# Shaping a nanobody against a cichlid calcium binding protein

The target is S100 calcium binding protein, beta (neural), from Cichlidae.

Target sequence: MMTDLETSMATIIAVFQKYSEREGDKHKLKKGELKDLLHDELPDLMASVNDQAALDSLMESLDTDGDAECNFQEFMAFIATVTVCCHEFFKDEHE

Starting nanobody, numbered sequentially along the chain: QVQLQQSGGGLVQAGGSLRLSCAASGRDFLILIVGWFRQAPGKEREFVGGILPLGSTTTYADSVRGRFTISRDDAKATVYLQMNSLKPEDTAVYYCATMALDLKERLKPTGRIWGQGTQVTVSS

In silico complex, binder last:
């Protein structure tokens, strides 16, 4: 029986592969694949990204090595950043 | 920079209702979470509730659970706090707050950004 954390980690990997395996290098997300992943899997988060320039800026930020693709490490860094920010938001509630 | 504009406060009798609004503006930011805090005179600011950008999951302080509801209207970039069954002890200045990622600074977190505050007064 997998724990909730083990399930969560396995699901993150599976979601990445679901989109990265569509075309080309099956271990990286092309710009179109990353766009599809973000819109389909994180729609509430993407609600504040309302124009192409903002979307391009987001995707450029995820491409830290400049190869116009998003590898798994870059994807995980993004997930971690969002999760940490959401967690940190609640810290001051207990002053 | 992200800016939050609040509206909807005022005076209401105990048992009444009010809805607060928090409208976000800011180009080139990824808005992550919006929450509500309140500060009564002479008290520390306390958490009221929040809404995550993850399936619109909400969480509430025990003191307001069942009476307050947070919702989001993405088309208006606005988060609402619906306050029902209001009590005199709910009297406070209510603040919305957010955290965002700066899309022009490679997703640098903004830290917590506060709205201007709105007074809610509940008379007995």
């Amino acid at each position: 029986m997998m724990t909730d954390l083990e399930t969560s980690m396995a699901t993150i990997i599976a979601v990445f592969q679901k989109y990265s395996e569509r075309e080309g290098d099956k271990h990286k997300l092309k710009k179109g694949e990353l766009k599809d992943l973000l819109h389909d899997e994180l729609p509430d988060l993407m609600a504040s990204v309302n124009d192409q320039a903002a979307l391009d800026s987001l995707m450029e930020s995820l491409d830290t090595d400049g190869d116009a693709e998003c590898n798994f490490q870059e994807f995980m860094a993004f997930i971690a950043t969002v999760t940490v920010c959401c967690h940190e938001f609640f810290k001051d509630e207990h002053e | 920079q992200v800016q939050l504009q609040q509206s909807g406060g005022g005076l209401v009798q105990a048992g009444g209702s009010l809805r607060l609004s928090c409208a976000a503006s800011g180009r080139d930011f990824l808005i992550l979470i919006v929450g509500w805090f309140r500060q009564a005179p002479g008290k520390e600011r306390e958490f009221v509730g929040g809404i995550l950008p993850l399936g619109s999951t909400t969480t509430y302080a025990d003191s307001v659970r069942g009476r307050f509801t947070i919702s989001r209207d993405d088309a208006k970039a606005t988060v609402y706090l619906q306050m029902n069954s209001l009590k005199p002890e709910d009297t406070a200045v209510y603040y919305c707050a957010t955290m965002a990622l700066d899309l022009k600074e490679r997703l640098k977190p903004t830290g917590r950004i506060w709205g201007q505050g709105t007074q809610v007064t509940v008379s007995s």

All structures and binding outcomes here are computational estimates, and none has been measured.

## The hydrophobic contacts of CDR1 and CDR3

The first mutant combines Gly35 to Leu with Leu103 to Val, and predicted affinity falls. Leu35 fills space beside target Phe89, Phe90 and Glu93, but the nanobody's Phe37 loses its contact with Phe89, which suggests crowding. Val103 keeps target Leu58 and trades Ala54 for Ser57. Either mutation could be responsible, and the starting design remains the current lead.

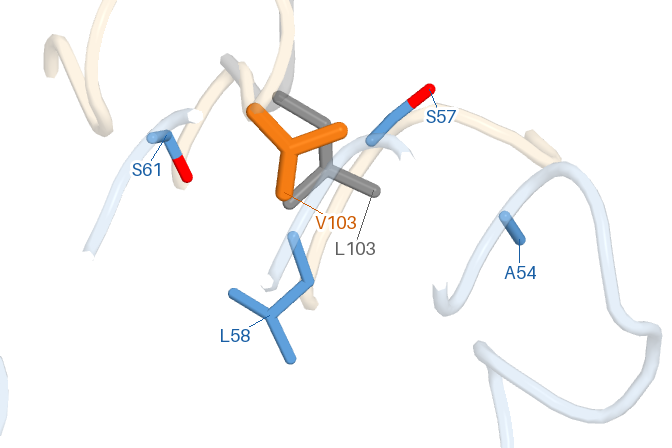
Leu103 to Val near target Ala54, Ser57 and Leu58, with the old side chain gray, the new one orange and target residues blue. Throughout, dashed lines are the polar contacts of just the one model drawn; a bond that most other predictions lack is treated as absent in the text.

With Leu30 to Asn and Leu101 to Asn, predicted affinity falls sharply. In the current lead, Leu30 rests against target Leu45 and Phe78, and Leu101 against target Thr81. The mutant cannot be placed reliably on the target, so its contacts are unknown, but polar amides are plausibly poor substitutes for these nonpolar side chains.

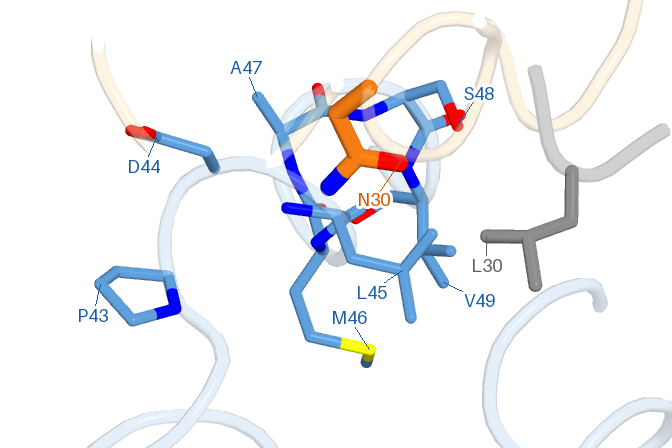
Leu30 to Asn near target Leu45, Ser48 and Val49, with the mutant laid onto the earlier design's pose.

Leu30 to Asp, on its own, is computed to be unfavorable. Asp30 forms a backbone hydrogen bond to target Ser48 but gives up Leu45 and Phe78, while neighboring Ile31 loses its own hold on Ser48. Burying a carboxylate is costly, so this patch probably needs a hydrophobic partner.

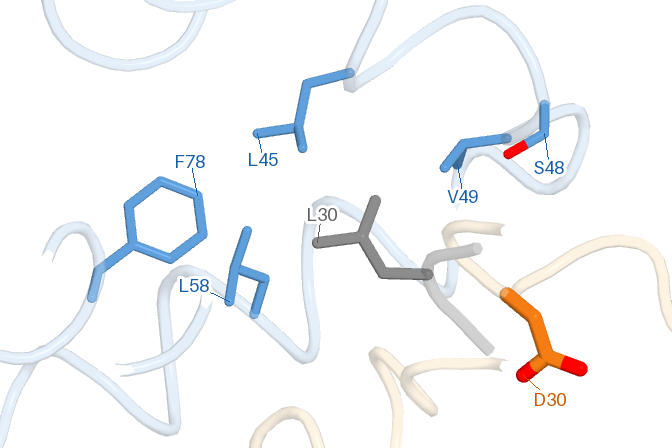
Leu30 to Asp beside target Leu45, Ser48 and Phe78.

Pairing Ile33 to Val with Leu103 to Ile raises predicted affinity. The smaller Val33 still reaches target Phe89 and Phe90. Ile103 keeps target Leu58, moves from Ala54 to Ser57 and adds a backbone hydrogen bond to Ser61. Both sites stay hydrophobic, so a better fit is a likely explanation, though the credit cannot be divided. This mutant becomes the current lead.

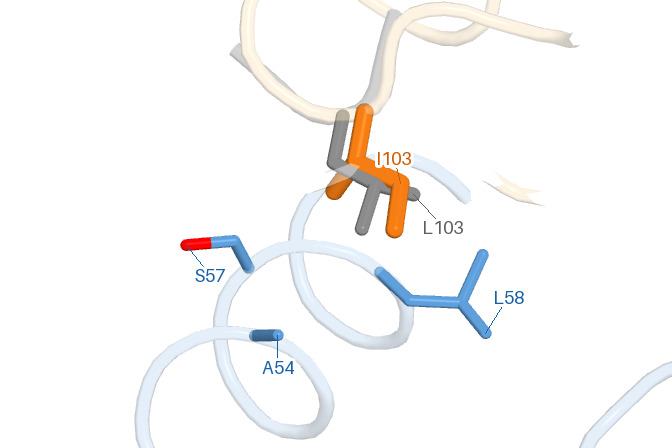
Leu103 to Ile beside target Ala54, Ser57 and Leu58.

## CDR2 and the helix carrying target Cys85 and Phe89

Predicted affinity rises again with Pro53 to Phe, which is carried forward. Pro53 touched target Asp44, Leu45 and Cys86. Phe53 lies against Leu45 alone and restores a hydrogen bond between the two backbones that the previous step had lost. The nanobody's Leu32 and Leu54 also settle against target Val82. Removing proline's rigid ring may let CDR2 seat itself better.

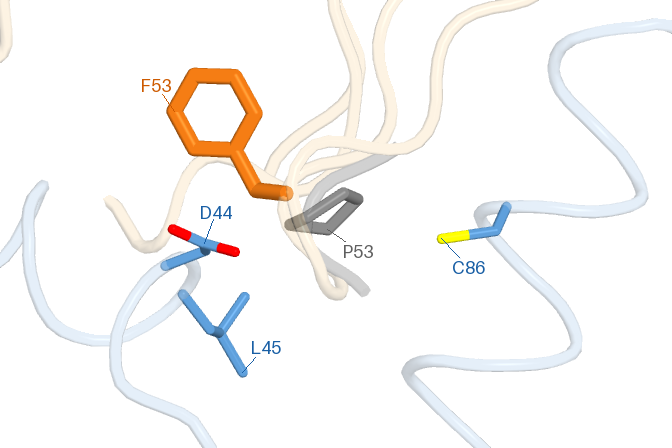
Pro53 to Phe beside target Asp44, Leu45 and Cys86.

The combination of Leu32 to Glu and Gly35 to Leu is computed to be unfavorable. Glu32 still meets target Val82 and Cys85, but brings a charge to a largely nonpolar surface. Leu35 only grazes target Phe89 and Asp92, while Phe37 again loses Phe89, and Val33 and Phe47 lose target Phe90. Buried charge and crowding could both contribute.

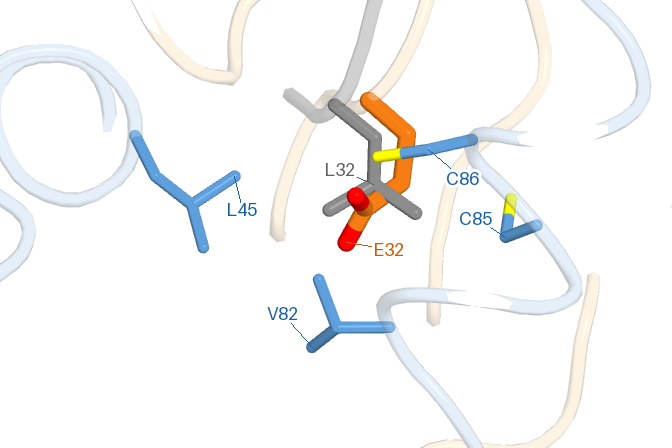
Leu32 to Glu beside target Val82, Cys85 and Cys86.

Met99 to Glu leaves predicted affinity essentially unchanged and is not adopted. Methionine touched target Cys85 and Phe89, whereas glutamate keeps only Phe89, and the nanobody's Arg112 loses its salt bridge to target Glu93. This CDR3 position seems to tolerate a charge, perhaps because the carboxylate can reach solvent.

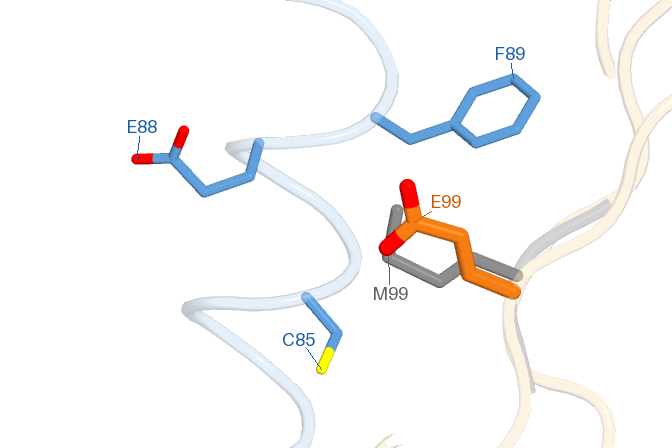
Met99 to Glu beside target Cys85, Glu88 and Phe89.

When Leu30 to Tyr accompanies Leu101 to Val, predicted affinity falls. Tyr30 keeps target Leu45, extends to Val49, Ala54 and Leu58, and hydrogen bonds to the backbone of Ala54 and Leu55, but it leaves Phe78. The shorter Val101 loses target Thr81 and only brushes Cys85. The tyrosine's wider reach may not repay what the two leucines supplied.

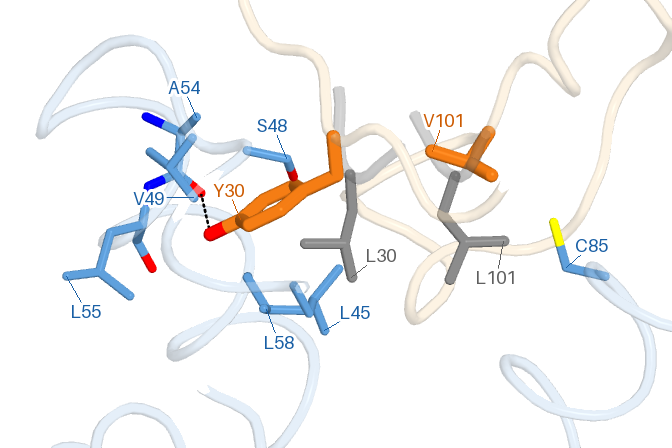
Leu30 to Tyr and Leu101 to Val, with target Leu45, Val49, Ala54, Leu55, Leu58 and Cys85.

Val33 to Pro together with Leu52 to Tyr is computed to be strongly unfavorable. Both positions keep their partners on the target, Phe89 and Phe90 for Pro33 and Cys86 and Phe90 for Tyr52, so these contacts do not explain the drop. Farther away, Phe53 no longer rests on target Leu45, and Leu107 leaves target Ser61 and Leu62. A constrained backbone or a bulkier ring may shift the whole fit.

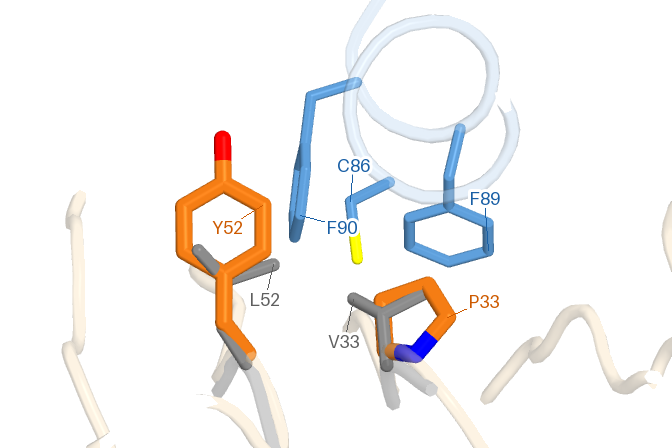
Val33 to Pro and Leu52 to Tyr beside target Cys86, Phe89 and Phe90.

A mutant carrying Arg27 to His and Pro109 to Ile has lower predicted affinity. Neither residue at position 27 engages the target consistently. Pro109 touched only target Cys85, and Ile109 adds Thr81 and Val84, so the contacts give no reason for the decline. One possibility is that proline helps hold CDR3 in shape.

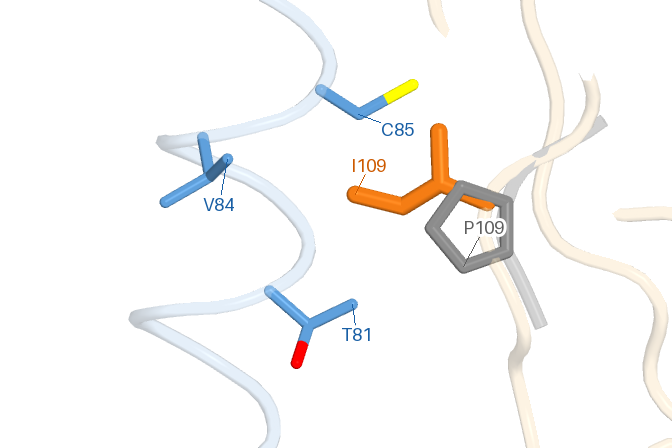
Pro109 to Ile beside target Thr81, Val84 and Cys85.

## Around target Leu45 and Thr81

Phe53 to Ser is computed to be about neutral, and the current lead keeps its phenylalanine. Ser53 preserves the backbone hydrogen bond with target Leu45 and touches both Leu45 and Asp44. Since so small a residue does about as well, the earlier gain probably owes more to replacing proline than to adding an aromatic ring.

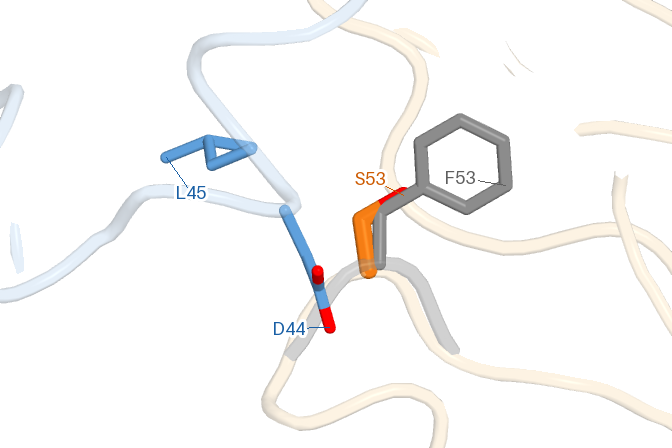
Phe53 to Ser beside target Asp44 and Leu45.

Predicted affinity falls steeply with Phe53 to Gly and Leu101 to Gly. Gly53 retains the backbone bond but has no side chain to cover target Leu45, and Gly101 loses target Thr81. Farther along CDR3, Ile103 and Leu107 let go of target Ser61, and Leu107 of Leu62 too. The glycines probably remove useful surface and loosen both loops.

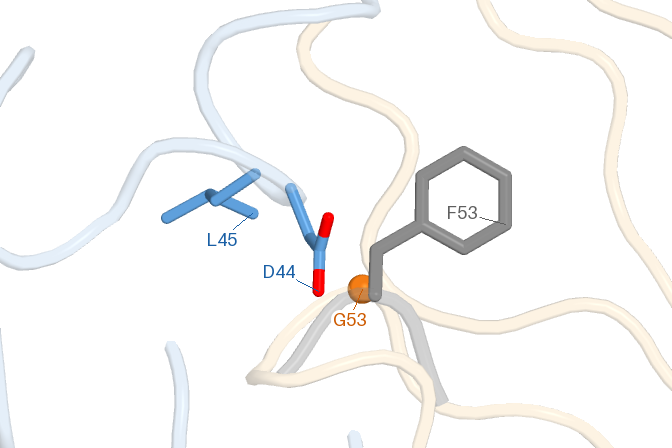
Phe53 to Gly beside target Asp44 and Leu45.

Ile31 to Glu with Leu101 to Tyr also brings a large fall in predicted affinity. Glu31 keeps the backbone hydrogen bond to target Ser48 but loses isoleucine's close fit against it. Tyr101 spreads over target Thr81, Val82 and Cys85 and bonds to the Thr81 backbone. Meanwhile Phe53 loses its side-chain contact with target Leu45, and Leu107 leaves target Leu62. The ring may wedge the surfaces apart, though the new charge could also be at fault.

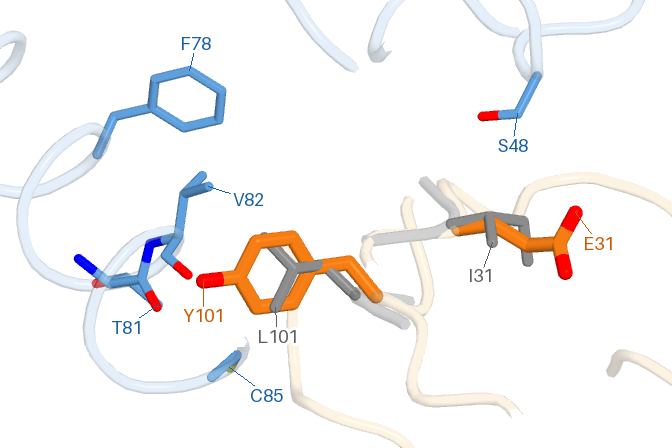
Leu101 to Tyr and Ile31 to Glu, with target Ser48, Thr81, Val82 and Cys85.

## The target's C-terminal end and the adjoining loops

Combining Pro109 to Ile with Arg112 to Tyr is computed to be unfavorable. Ile109 again spans target Thr81, Val84 and Cys85. Arg112 lay against target Phe89, hydrogen bonded to the backbone of Phe89 and Lys91, and formed a salt bridge with Glu93. Tyr112 keeps only the Phe89 interactions. The missing positive charge may matter, but so may the missing proline.

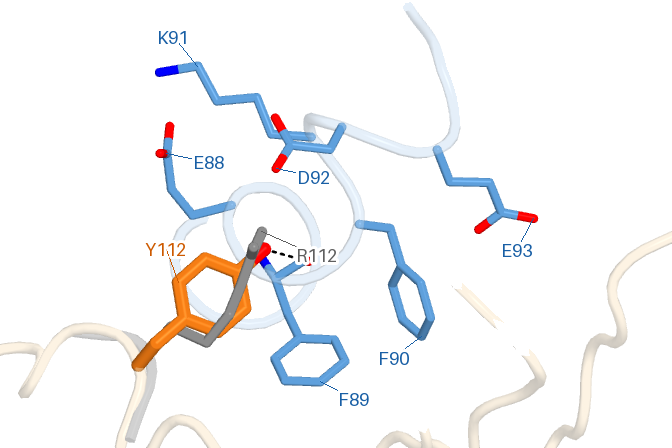
Arg112 to Tyr beside target Phe89, Lys91 and Glu93.

Predicted affinity falls for Arg106 to Phe with Arg112 to Glu. Position 106 only skims target Ser61, before and after. Glu112 gives up the arginine's contacts and puts a negative charge near target Glu93. Repulsion from this acidic tail is a likely cause, although the two mutations are not separated.

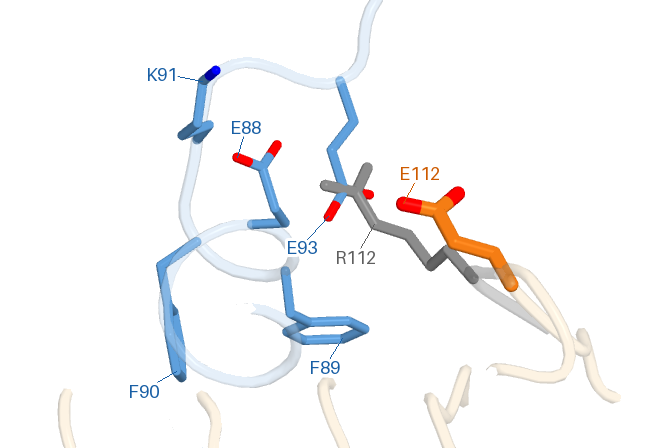
Arg112 to Glu beside target Phe89, Lys91 and Glu93.

Met99 to Glu together with Arg112 to Lys is computed to be favorable, and this mutant becomes the current lead. Like methionine, Glu99 here touches target Cys85 and Phe89. Lys112 stays against Phe89 and bonds to its backbone, but lacks the Lys91 bond and the Glu93 salt bridge, so the contacts do not explain the gain. Because Glu99 alone was neutral, the benefit probably comes from lysine or from the pairing.

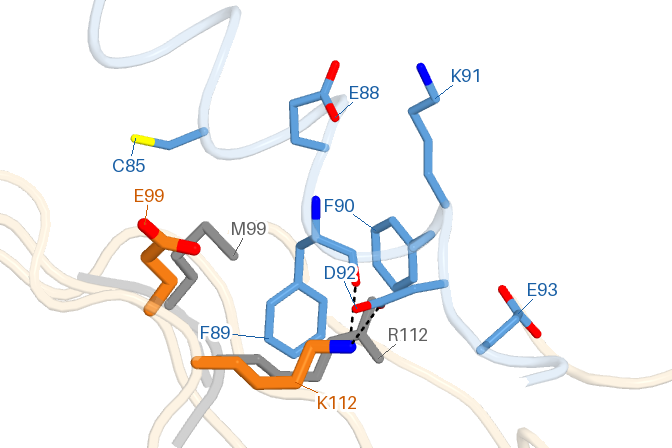
Arg112 to Lys and Met99 to Glu beside target Cys85, Phe89, Lys91 and Glu93.

With Asp28 to Asn and Val33 to Ile, predicted affinity falls. Position 28 makes only glancing contact with target Ala54 in either form, and Ile33 meets target Phe89 and Phe90 just as valine does. The nanobody's Arg27 even gains a salt bridge to target Asp51, so the contacts leave the decline unexplained. The result is consistent with a preference for valine at 33 but does not isolate it.

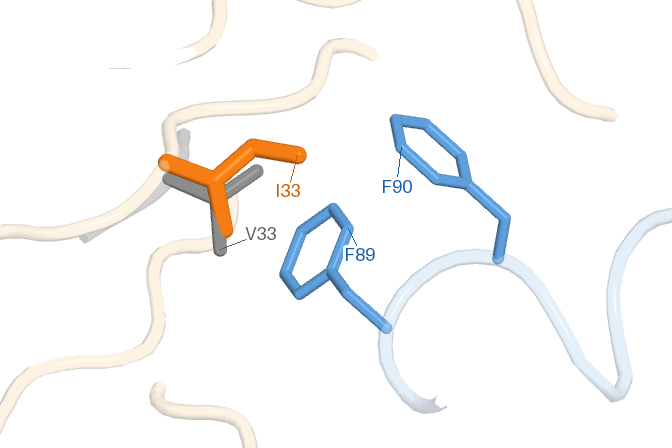
Val33 to Ile beside target Phe89 and Phe90.

## What this target wants from a binder

The best design carries Ile33 to Val, Pro53 to Phe, Met99 to Glu, Leu103 to Ile and Arg112 to Lys. Its predicted affinity is far above that of the starting nanobody, and its interface is modelled with confidence.

Final sequence: QVQLQQSGGGLVQAGGSLRLSCAASGRDFLILVVGWFRQAPGKEREFVGGILFLGSTTTYADSVRGRFTISRDDAKATVYLQMNSLKPEDTAVYYCATEALDIKERLKPTGKIWGQGTQVTVSS

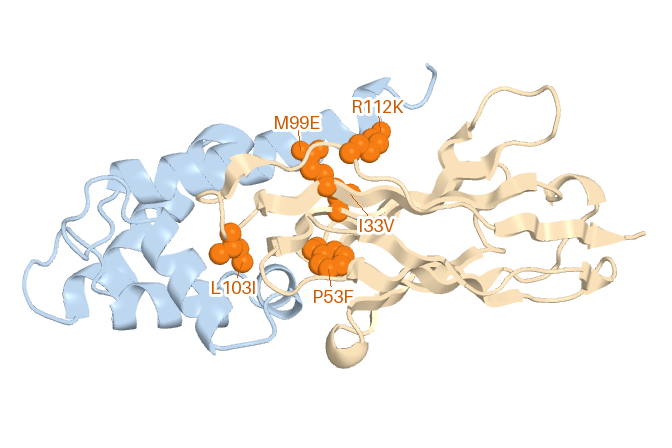
The whole final complex, with the target pale blue, the nanobody pale orange and the side chains that differ from the start as orange spheres.

The predictions favor medium-sized hydrophobic side chains across the center of the interface. Leu30 covers target Leu45, Leu58 and Phe78, while Ile31 meets target Ser48 and Leu32 meets target Val82 and Cys85. Val33, Phe37, Phe47 and Leu52 surround target Phe89 and Phe90. In CDR3, Leu101 and Pro109 face target Thr81 and Cys85, and Ile103 and Leu107 line the target stretch from Ser57 to Leu62.

At position 53 they favor phenylalanine or serine over proline, with the backbone bonded to target Leu45. Near the target's acidic tail, the predictions favor a positive residue at 112, best as lysine paired with Glu99.

The clearest change to avoid is aspartate at 30. Evidence from paired mutations also argues against charge at 31 or 32, leucine at 35, proline at 33, tyrosine at 30 or 52, glycine at 53, glutamate at 112, and replacing Leu101 or Pro109. Larger side chains often reach more of the target without raising predicted affinity, so the predictions favor a snug fit that preserves the neighboring contacts.